Biochemist: The target is the CopG-like domain-containing DNA-binding protein from Archaeoglobus veneficus: MPKKRGDRKQETVSIRLPEELIREIERIIDEHPELGYVSVPEFVREAVRDYILYLRSLERESAESSTEQPQ

The starting antibody Fv, numbered sequentially along each chain, with its residues prefixed H: or L: and the target's left unprefixed, is: VH: EVQLVESGGGLVQPGGSLRLSCAASGFTISSFMMHWVRQAPGKGLEWVAATLVSLGSTTYADSVKGRFTISADTSKNTAYLQMNSLRAEDTAVYYCARSSWSRGGAFDYWGQGTLVTVSS VL: DIQMTQSPSSLSASVGDRVTITCRASQSVGLRLAWYQQKPGKAPKLLIYSVASLESGVPSRFSGSRSGTDFTLTISSLQPEDFATYYCQQTLDGYTFGQGTKVEIK

Predicted complex (target, then binder):
């Protein structure tokens, strides 16, 4: 990963995920072409954004879990 | 059986006010987001407002901000839309609907709608 | 704000036709996309949530898919009861609807 700050828009970091989780994601992508995922990283980025936006929608000061929290 | 029943629609003059009610049965509104959606005659659907009932948080479409207020009374299992400073372009059938995060935020149940006509 | 551009605005089709309706989101909405059917004088009815999940009681001739920010509703073999107006909706931020597609008998 680059640590040098030449352009903030291009900085990324790597995150390790358990192999079992990766295999689950791969199975979902393979079994559901209608969902339109092209890669595991894309899947992860969308899932994280979706969860962040969900938490923000619960009001930024006091986010509380709803009964519909994903299992 | 889940049901949503809107009431309070009617004829009102421009600049007037009206309060709509959405009585829910078959579920507890505090477990859901409640929404108002309107449809002008011959036109498409326009989302108006939402409340996450458990937290009392609200969001509004830009077209109604500052004029409309969504609220809920959990003891009556009812959501409301207070509409102030009404304009002719607010003329529409107003639907209430519910949503939840676990169903993608989709509106799985809707009321039958109540007509609001804003005319001189 | 996320804009949903739905096309076509109307179409004519015969019973048995394959019908496709598309929506484009102005930015990524992930899987937060739903489809509704509305008949004259009635409230909208949920058909599909989360891009491709069929709501209970919806016939399997309805299907949904995504490619990037483009979403497609497909009716594999149009039936007489399917003549209606269809709306897409993003539910990620602000709950915006497309403008609708009226499916009429040819």
């Amino acid at each position: 990963m680059p640590k040098k700050r030449g352009d903030r828009k291009q900085e990324t970091v790597s995150i390790r995920l358990p192999e079992e989780l990766i295999r689950e994601i791969e199975r979902i992508i393979d079994e559901h072409p209608e969902l339109g995922y092209v890669s595991v990283p894309e899947f992860v980025r969308e899932a994280v954004r979706d969860y962040i936006l969900y938490l923000r929608s619960l009001e930024r000061e006091s986010a509380e879990s709803s009964t519909e929290q994903p299992q | 059986e889940v049901q949503l029943v809107e009431s309070g629609g009617g004829l009102v003059q421009p600049g007037g006010s009206l309060r709509l009610s959405c009585a829910a049965s078959g579920f507890t509104i505090s477990s859901f987001m409640m929404h108002w959606v309107r449809q002008a005659p011959g036109k498409g659907l326009e989302w108006v407002a939402a409340t996450l009932v458990s937290l009392g948080s609200t969001t509004y479409a830009d077209s109604v901000k500052g004029r409309f207020t969504i609220s809920a009374d959990t003891s009556k299992n009812t959501a409301y839309l207070q509409m102030n400073s009404l304009r002719a372009e607010d003329t529409a059938v107003y639907y209430c609907a519910r949503s939840s995060w676990s169903r993608g935020g989709a509106f799985d149940y809707w009321g039958q709608g109540t007509l609001v006509t804003v005319s001189s | 704000d996320i804009q949903m551009t739905q096309s076509p605005s109307s179409l004519s089709a015969s019973v048995g036709d394959r019908v496709t309706i598309t929506c484009r989101a102005s930015q990524s909405v992930g899987l937060r996309l739903a489809w509704y059917q509305q008949k004259p004088g009635k409230a909208p009815k949920l058909l599909i949530y989360s891009v491709a999940s069929l709501e209970s009681g919806v016939p399997s001739r309805f299907s949904g898919s995504r490619s990037g920010t483009d979403f497609t509703l497909t009716i594999s073999s149009l039936q007489p009861e399917d003549f209606a107006t269809y709306y897409c909706q993003q539910t990620l931020d602000g709950y915006t609807f497309g403008q609708g597609t009226k499916v009429e008998i040819k």

Structural biologist: All structures and outcomes here come from computation, not experiment.

Biochemist: Would L:L92F, in CDR-L3, make a stronger or weaker candidate for binding?

Structural biologist: Weaker, by prediction. The leucine rests against L53, a hydrophobic helix residue. With phenylalanine, the complex cannot be modelled reliably, so I can only guess that the ring is too bulky.

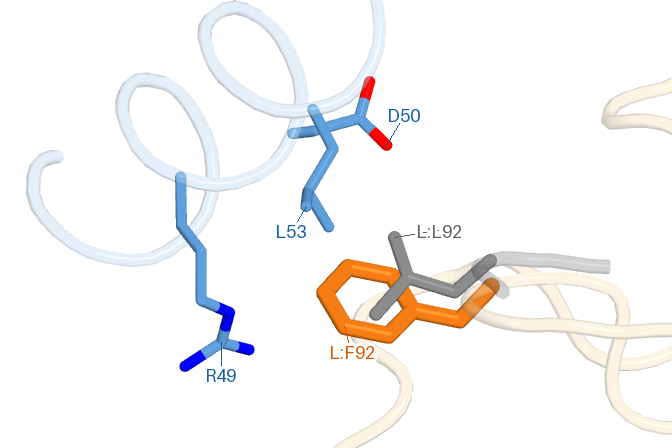
L:L92F near target R49, D50 and L53, with the old side chain gray, the new one orange and target residues blue. These views use one predicted model apiece and draw its polar contacts as dashes; the text counts only contacts that most of the models share.

Biochemist: Does H:L55V, in CDR-H2, outperform the running best?

Structural biologist: Yes, it is predicted to, and it carries forward. Valine only grazes L58, where leucine packed, but the binder shifts and H:W101 gains a hydrogen bond to D50. The shorter side chain may allow better seating overall.

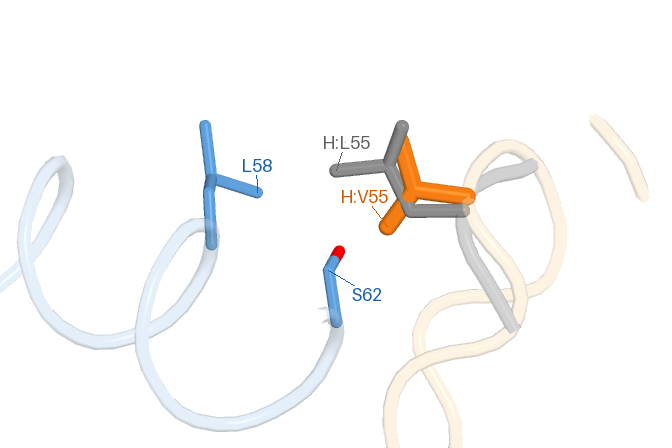
H:L55V near target L58 and S62, with the old binder laid onto the new pose.

Biochemist: Is H:T59K in CDR-H2, with L:D93L in CDR-L3, a gain-of-affinity pair?

Structural biologist: Yes, predicted affinity improves, and both are kept. The threonine only brushed E61, and lysine finds no lasting partner. The aspartate had none either, whereas leucine reaches L53 and E68 in a shifted pose. Hydrophobic cover for L53 is a plausible reason, though neither mutation is isolated.

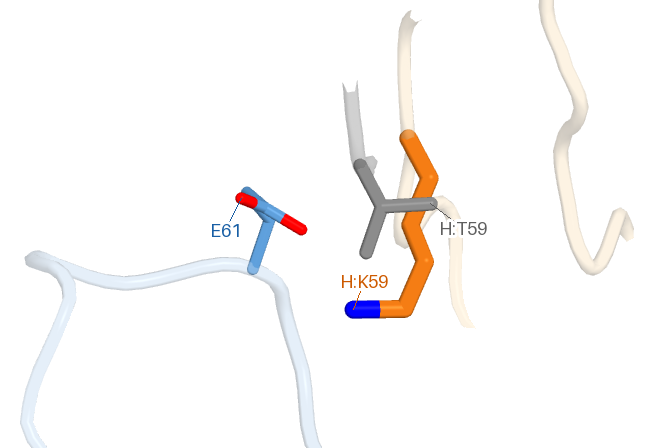
H:T59K beside target E61.

Biochemist: Would the binder bind better or worse after H:V55I and L:L92V?

Structural biologist: Far worse, the prediction says. In the running best, H:V55 lies against R60 and makes a backbone hydrogen bond to it, while L:L92 meets R49 and L53. The mutant yields no trustworthy pose, so contacts cannot explain the drop or assign blame.

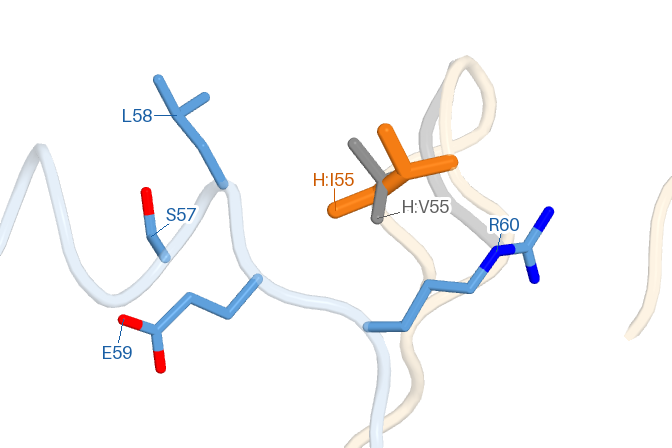
H:V55I near target S57, L58, E59 and R60, with the mutant laid onto the earlier design's pose.

Biochemist: Verdict on H:W101L, in CDR-H3, with L:L92I?

Structural biologist: Predicted detrimental. Tryptophan packs against D50 and Y54 and hydrogen-bonds to D50; leucine, lacking a side-chain donor, keeps only Y54. L:I92 retains L53 but loses R49. Either loss could matter.

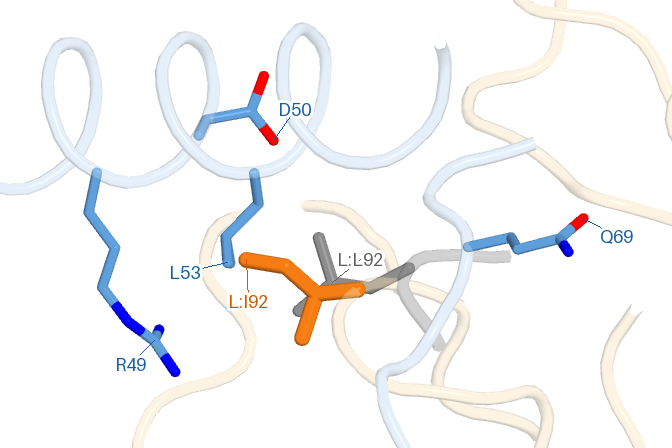
L:L92I near target R49, D50, L53 and Q69.

Biochemist: Would you expect H:S100L in CDR-H3, with L:L31I in CDR-L1, to help engage the target?

Structural biologist: Yes, it should help, by prediction, and this mutant becomes the running best. Neither residue at H:100 holds a steady target contact. L:I31 stays against Y37 but gives up L35, and the pose moves. These contacts do not explain the gain.

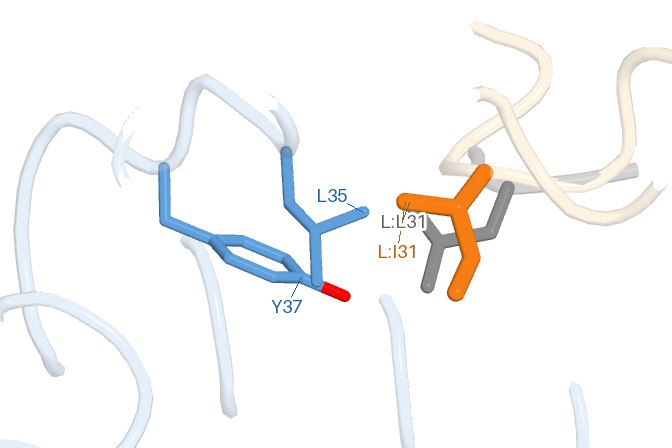
L:L31I beside target L35 and Y37.

Biochemist: Would reverting with H:V55L and L:I31L give a stronger or weaker candidate?

Structural biologist: Weaker, the model suggests. As the binder shifts, H:L55 keeps L58 but trades packing against R60 for a backbone hydrogen bond, and L:L31 regains L35. Restoring that hydrophobic contact is apparently not enough, and at least one of the beta-branched residues seems useful.

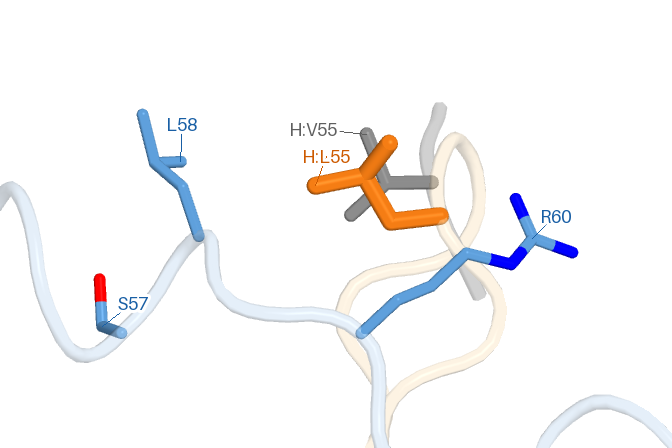
H:V55L near target S57, L58 and R60.

Biochemist: Does H:L52W with H:S57W, both in CDR-H2, outperform the running best?

Structural biologist: No, it is predicted to underperform badly. H:W52 extends the leucine's contact with L58 to Y54 and S57. H:W57 leans on the target's S57 but loses the serine's hydrogen bond to that residue's backbone. Losing the bond, or crowding the helix end with large rings, may outweigh the added contact.

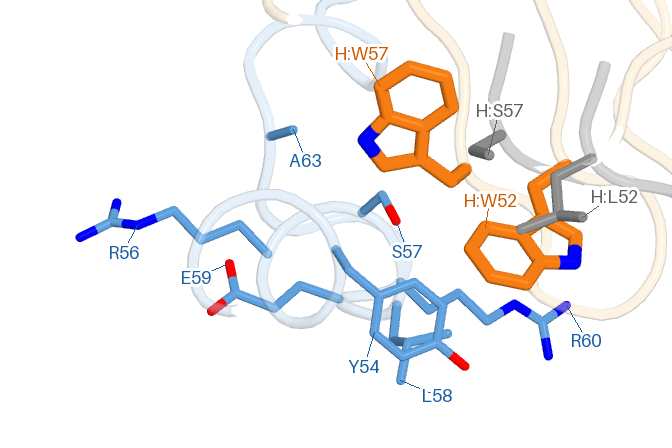
H:S57W and H:L52W near target Y54, R56, S57, L58, E59, R60 and A63.

Biochemist: Is H:V55R, with L:A52V in CDR-L2, a gain-of-affinity pair?

Structural biologist: No, predicted affinity falls sharply. Arginine gives up the valine's packing with L58 and R60, making just a backbone hydrogen bond to R60, whose charge may repel it. L:V52 adds L35 to the alanine's E34 contact, but the binder moves: L:V51 and L:R66 stop packing against L35, and H:W101 loses its bond to D50. The damage spans both chains, and either mutation could cause it.

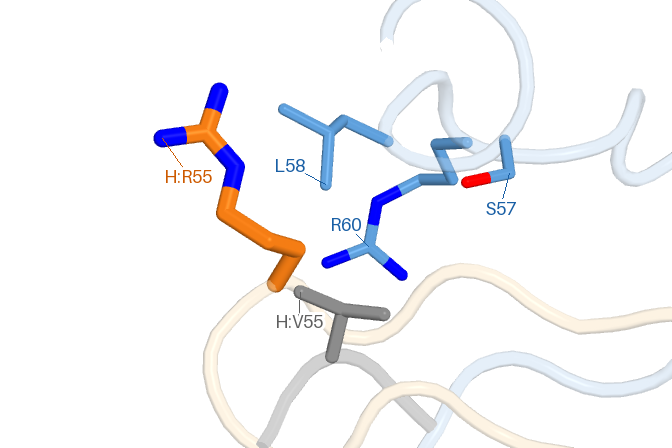
H:V55R near target S57, L58 and R60.

Biochemist: Better or worse binding after H:W101Y?

Structural biologist: Neither; predicted binding is similar, so tryptophan stays. Tyrosine preserves the hydrogen bond to D50 and the packing with D50 and Y54. It loses L53, while the pose adjusts and L:L92 picks up D50. An aromatic ring bearing a donor seems to be what counts.

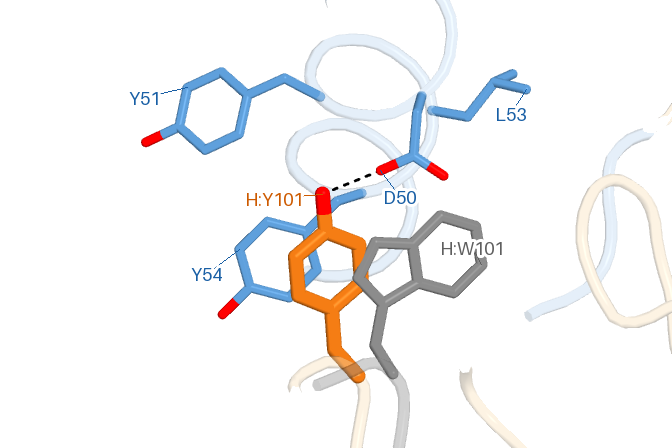
H:W101Y near target D50, Y51, L53 and Y54.

Biochemist: Verdict on H:V55L with L:S28Q, in CDR-L1?

Structural biologist: Detrimental in the model. Leucine keeps L58 but loses R60. The serine hydrogen-bonds to R49 through both backbone and side chain, whereas glutamine retains only the backbone bond. The shifted pose adds a backbone bond from H:G56 to R60 and a contact between L:I31 and L35, apparently without making up the difference.

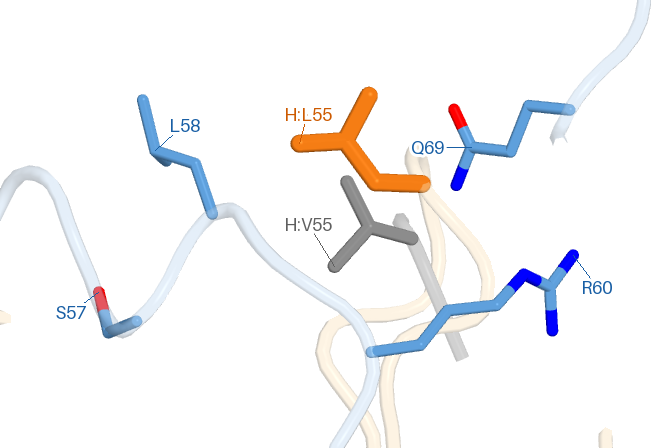
H:V55L near target S57, L58, R60 and Q69.

Biochemist: Would you expect H:S57H to help engagement?

Structural biologist: No, predicted engagement is about the same, so serine stays. Histidine bonds to the backbone of E59 instead of the target's S57, and touches Q69. Exchanging one backbone partner for another may be an even trade.

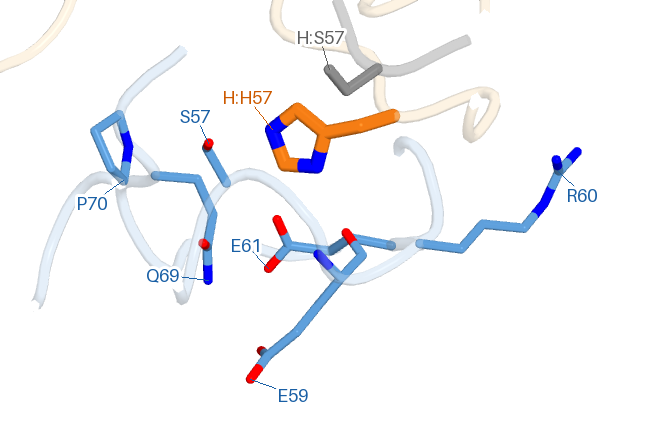
H:S57H near target S57, E59, R60, E61, Q69 and P70.

Biochemist: Stronger or weaker with H:T58N, in CDR-H2, and L:L93F?

Structural biologist: Neither; they are predicted to be equivalent, and the running best stands. Asparagine loses the threonine's hydrogen bond to E61 and scarcely reaches it, while H:S57 gains a bond to the E59 backbone. Phenylalanine covers L53 as leucine does. Both positions look tolerant, though opposing effects could cancel.

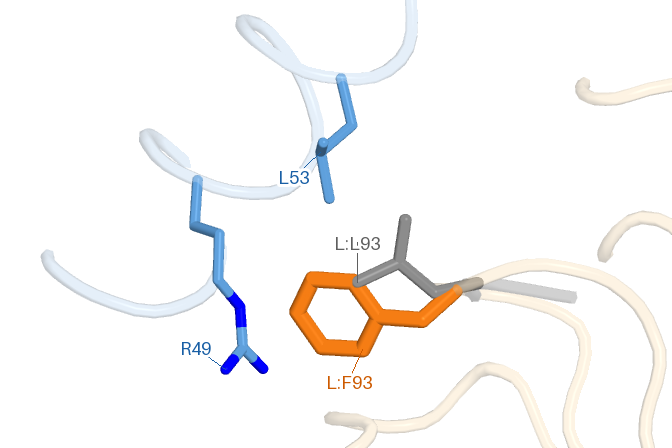
L:L93F beside target R49 and L53.

Biochemist: Does H:V55S, with L:G30S in CDR-L1, outperform the running best?

Structural biologist: No, it is predicted to underperform. H:S55 keeps L58 and bonds to the target's S57 backbone, but loses R60. L:S30 presses against E46, where glycine only skimmed E46 and R49. The binder shifts and L:S28 loses its side-chain bond to R49, so the new contacts may cost more than they bring.

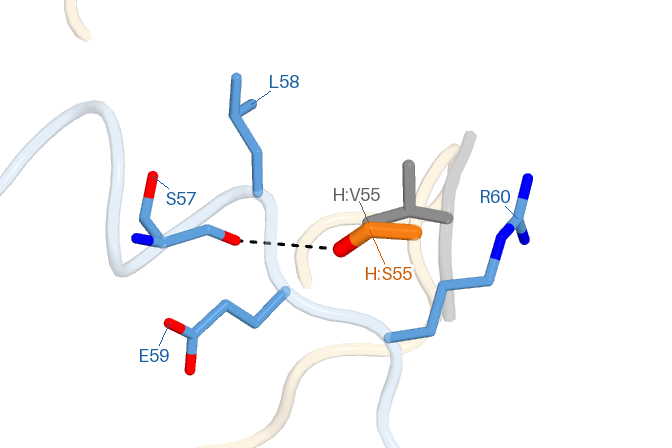
H:V55S near target S57, L58, E59 and R60.

Biochemist: Is H:W101Y with L:L92N a gain-of-affinity pair?

Structural biologist: No, it reduces predicted affinity. Tyrosine again holds D50 and Y54 without L53. Asparagine replaces the leucine's packing against R49 and L53 with a hydrogen bond to R49. In the shifted pose, L:S28 lets go of R49 and L:I31 leaves Y37. Since tyrosine alone is neutral, L:L92N is the likely cause, perhaps because this spot needs a nonpolar side chain.

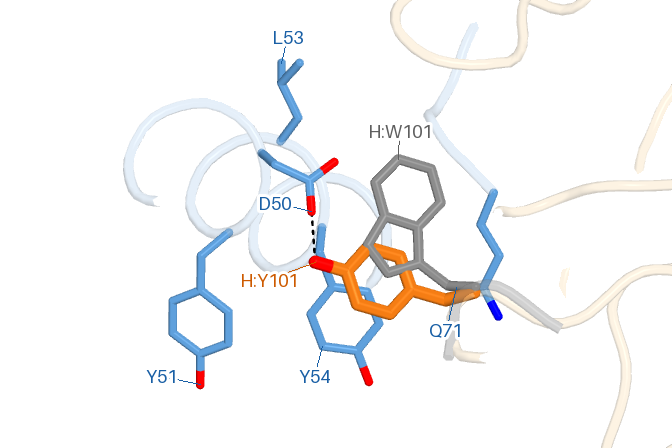
H:W101Y near target D50, Y51, L53, Y54 and Q71.

Biochemist: Better or worse binding after H:W101K and L:G30S?

Structural biologist: Much worse, according to the prediction. Lysine might pair with D50 in principle, yet it makes no stable contact, forfeiting the tryptophan's hold on D50, L53 and Y54. L:S30 only grazes Y37 and E46. As the pose changes, L:Q27 bonds to R49 and L:L92 meets D50, but L:S28 loses its side-chain bond to R49, L:L92 leaves R49 and L:L93 leaves L53. I suspect the missing ring, though L:G30S may contribute.

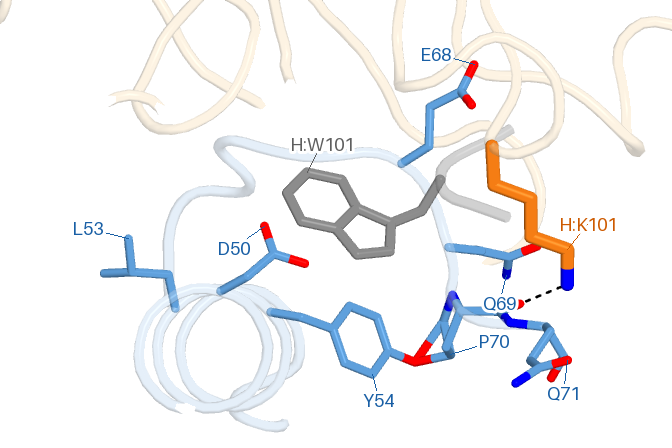
H:W101K near target D50, L53, Y54, E68, Q69, P70 and Q71.

Biochemist: Which design is best overall?

Structural biologist: The one carrying H:L55V, H:T59K, H:S100L, L:L31I and L:D93L. It is predicted to bind far better than the start, with moderate confidence in the interface: VH: EVQLVESGGGLVQPGGSLRLSCAASGFTISSFMMHWVRQAPGKGLEWVAATLVSVGSTKYADSVKGRFTISADTSKNTAYLQMNSLRAEDTAVYYCARSLWSRGGAFDYWGQGTLVTVSS VL: DIQMTQSPSSLSASVGDRVTITCRASQSVGIRLAWYQQKPGKAPKLLIYSVASLESGVPSRFSGSRSGTDFTLTISSLQPEDFATYYCQQTLLGYTFGQGTKVEIK

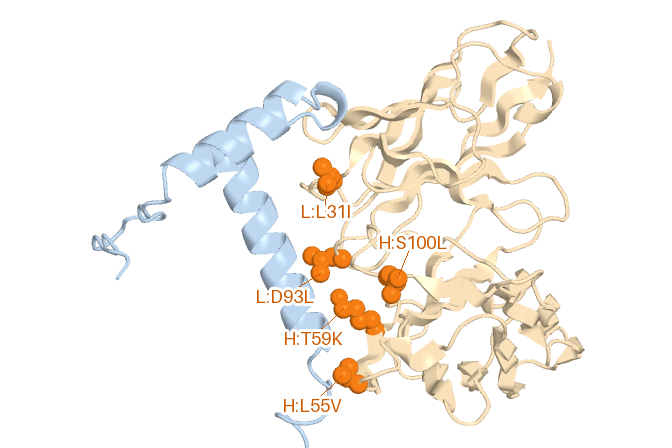
The whole final complex, with the target pale blue, the binder pale orange and side chains that differ from the start as orange spheres.

Biochemist: What does this target want from a binder?

Structural biologist: The predictions favor a close fit along the helix bearing R49, D50, L53 and Y54. That means an aromatic hydrogen-bond donor, tryptophan or tyrosine, at H:101, leucine at L:92, and a hydrophobic residue at L:93 to cover L53. L:S28 bonds to R49, and L:R32 forms a salt bridge with D50.

Near L58 and R60, they favor compact valine at H:55, alongside H:L52 and a backbone-binding serine or histidine at H:57. On the other flank, L:I31 meets Y37, L:V51 meets L35, and L:A52 and framework L:S65 meet E34. Framework L:R66 bonds to the E34 and L35 backbone and pairs with E46. L:R32, L:V51, L:S65 and L:R66 are never varied, so their importance rests on modelled contacts alone.

The predictions argue against paired tryptophans in CDR-H2, nonaromatic residues at H:101, and replacing H:V55, L:L92, L:S28 or L:G30, although most of that evidence comes from double mutants. Above all, they disfavor a new local contact that comes at the expense of the hold on R49 and D50.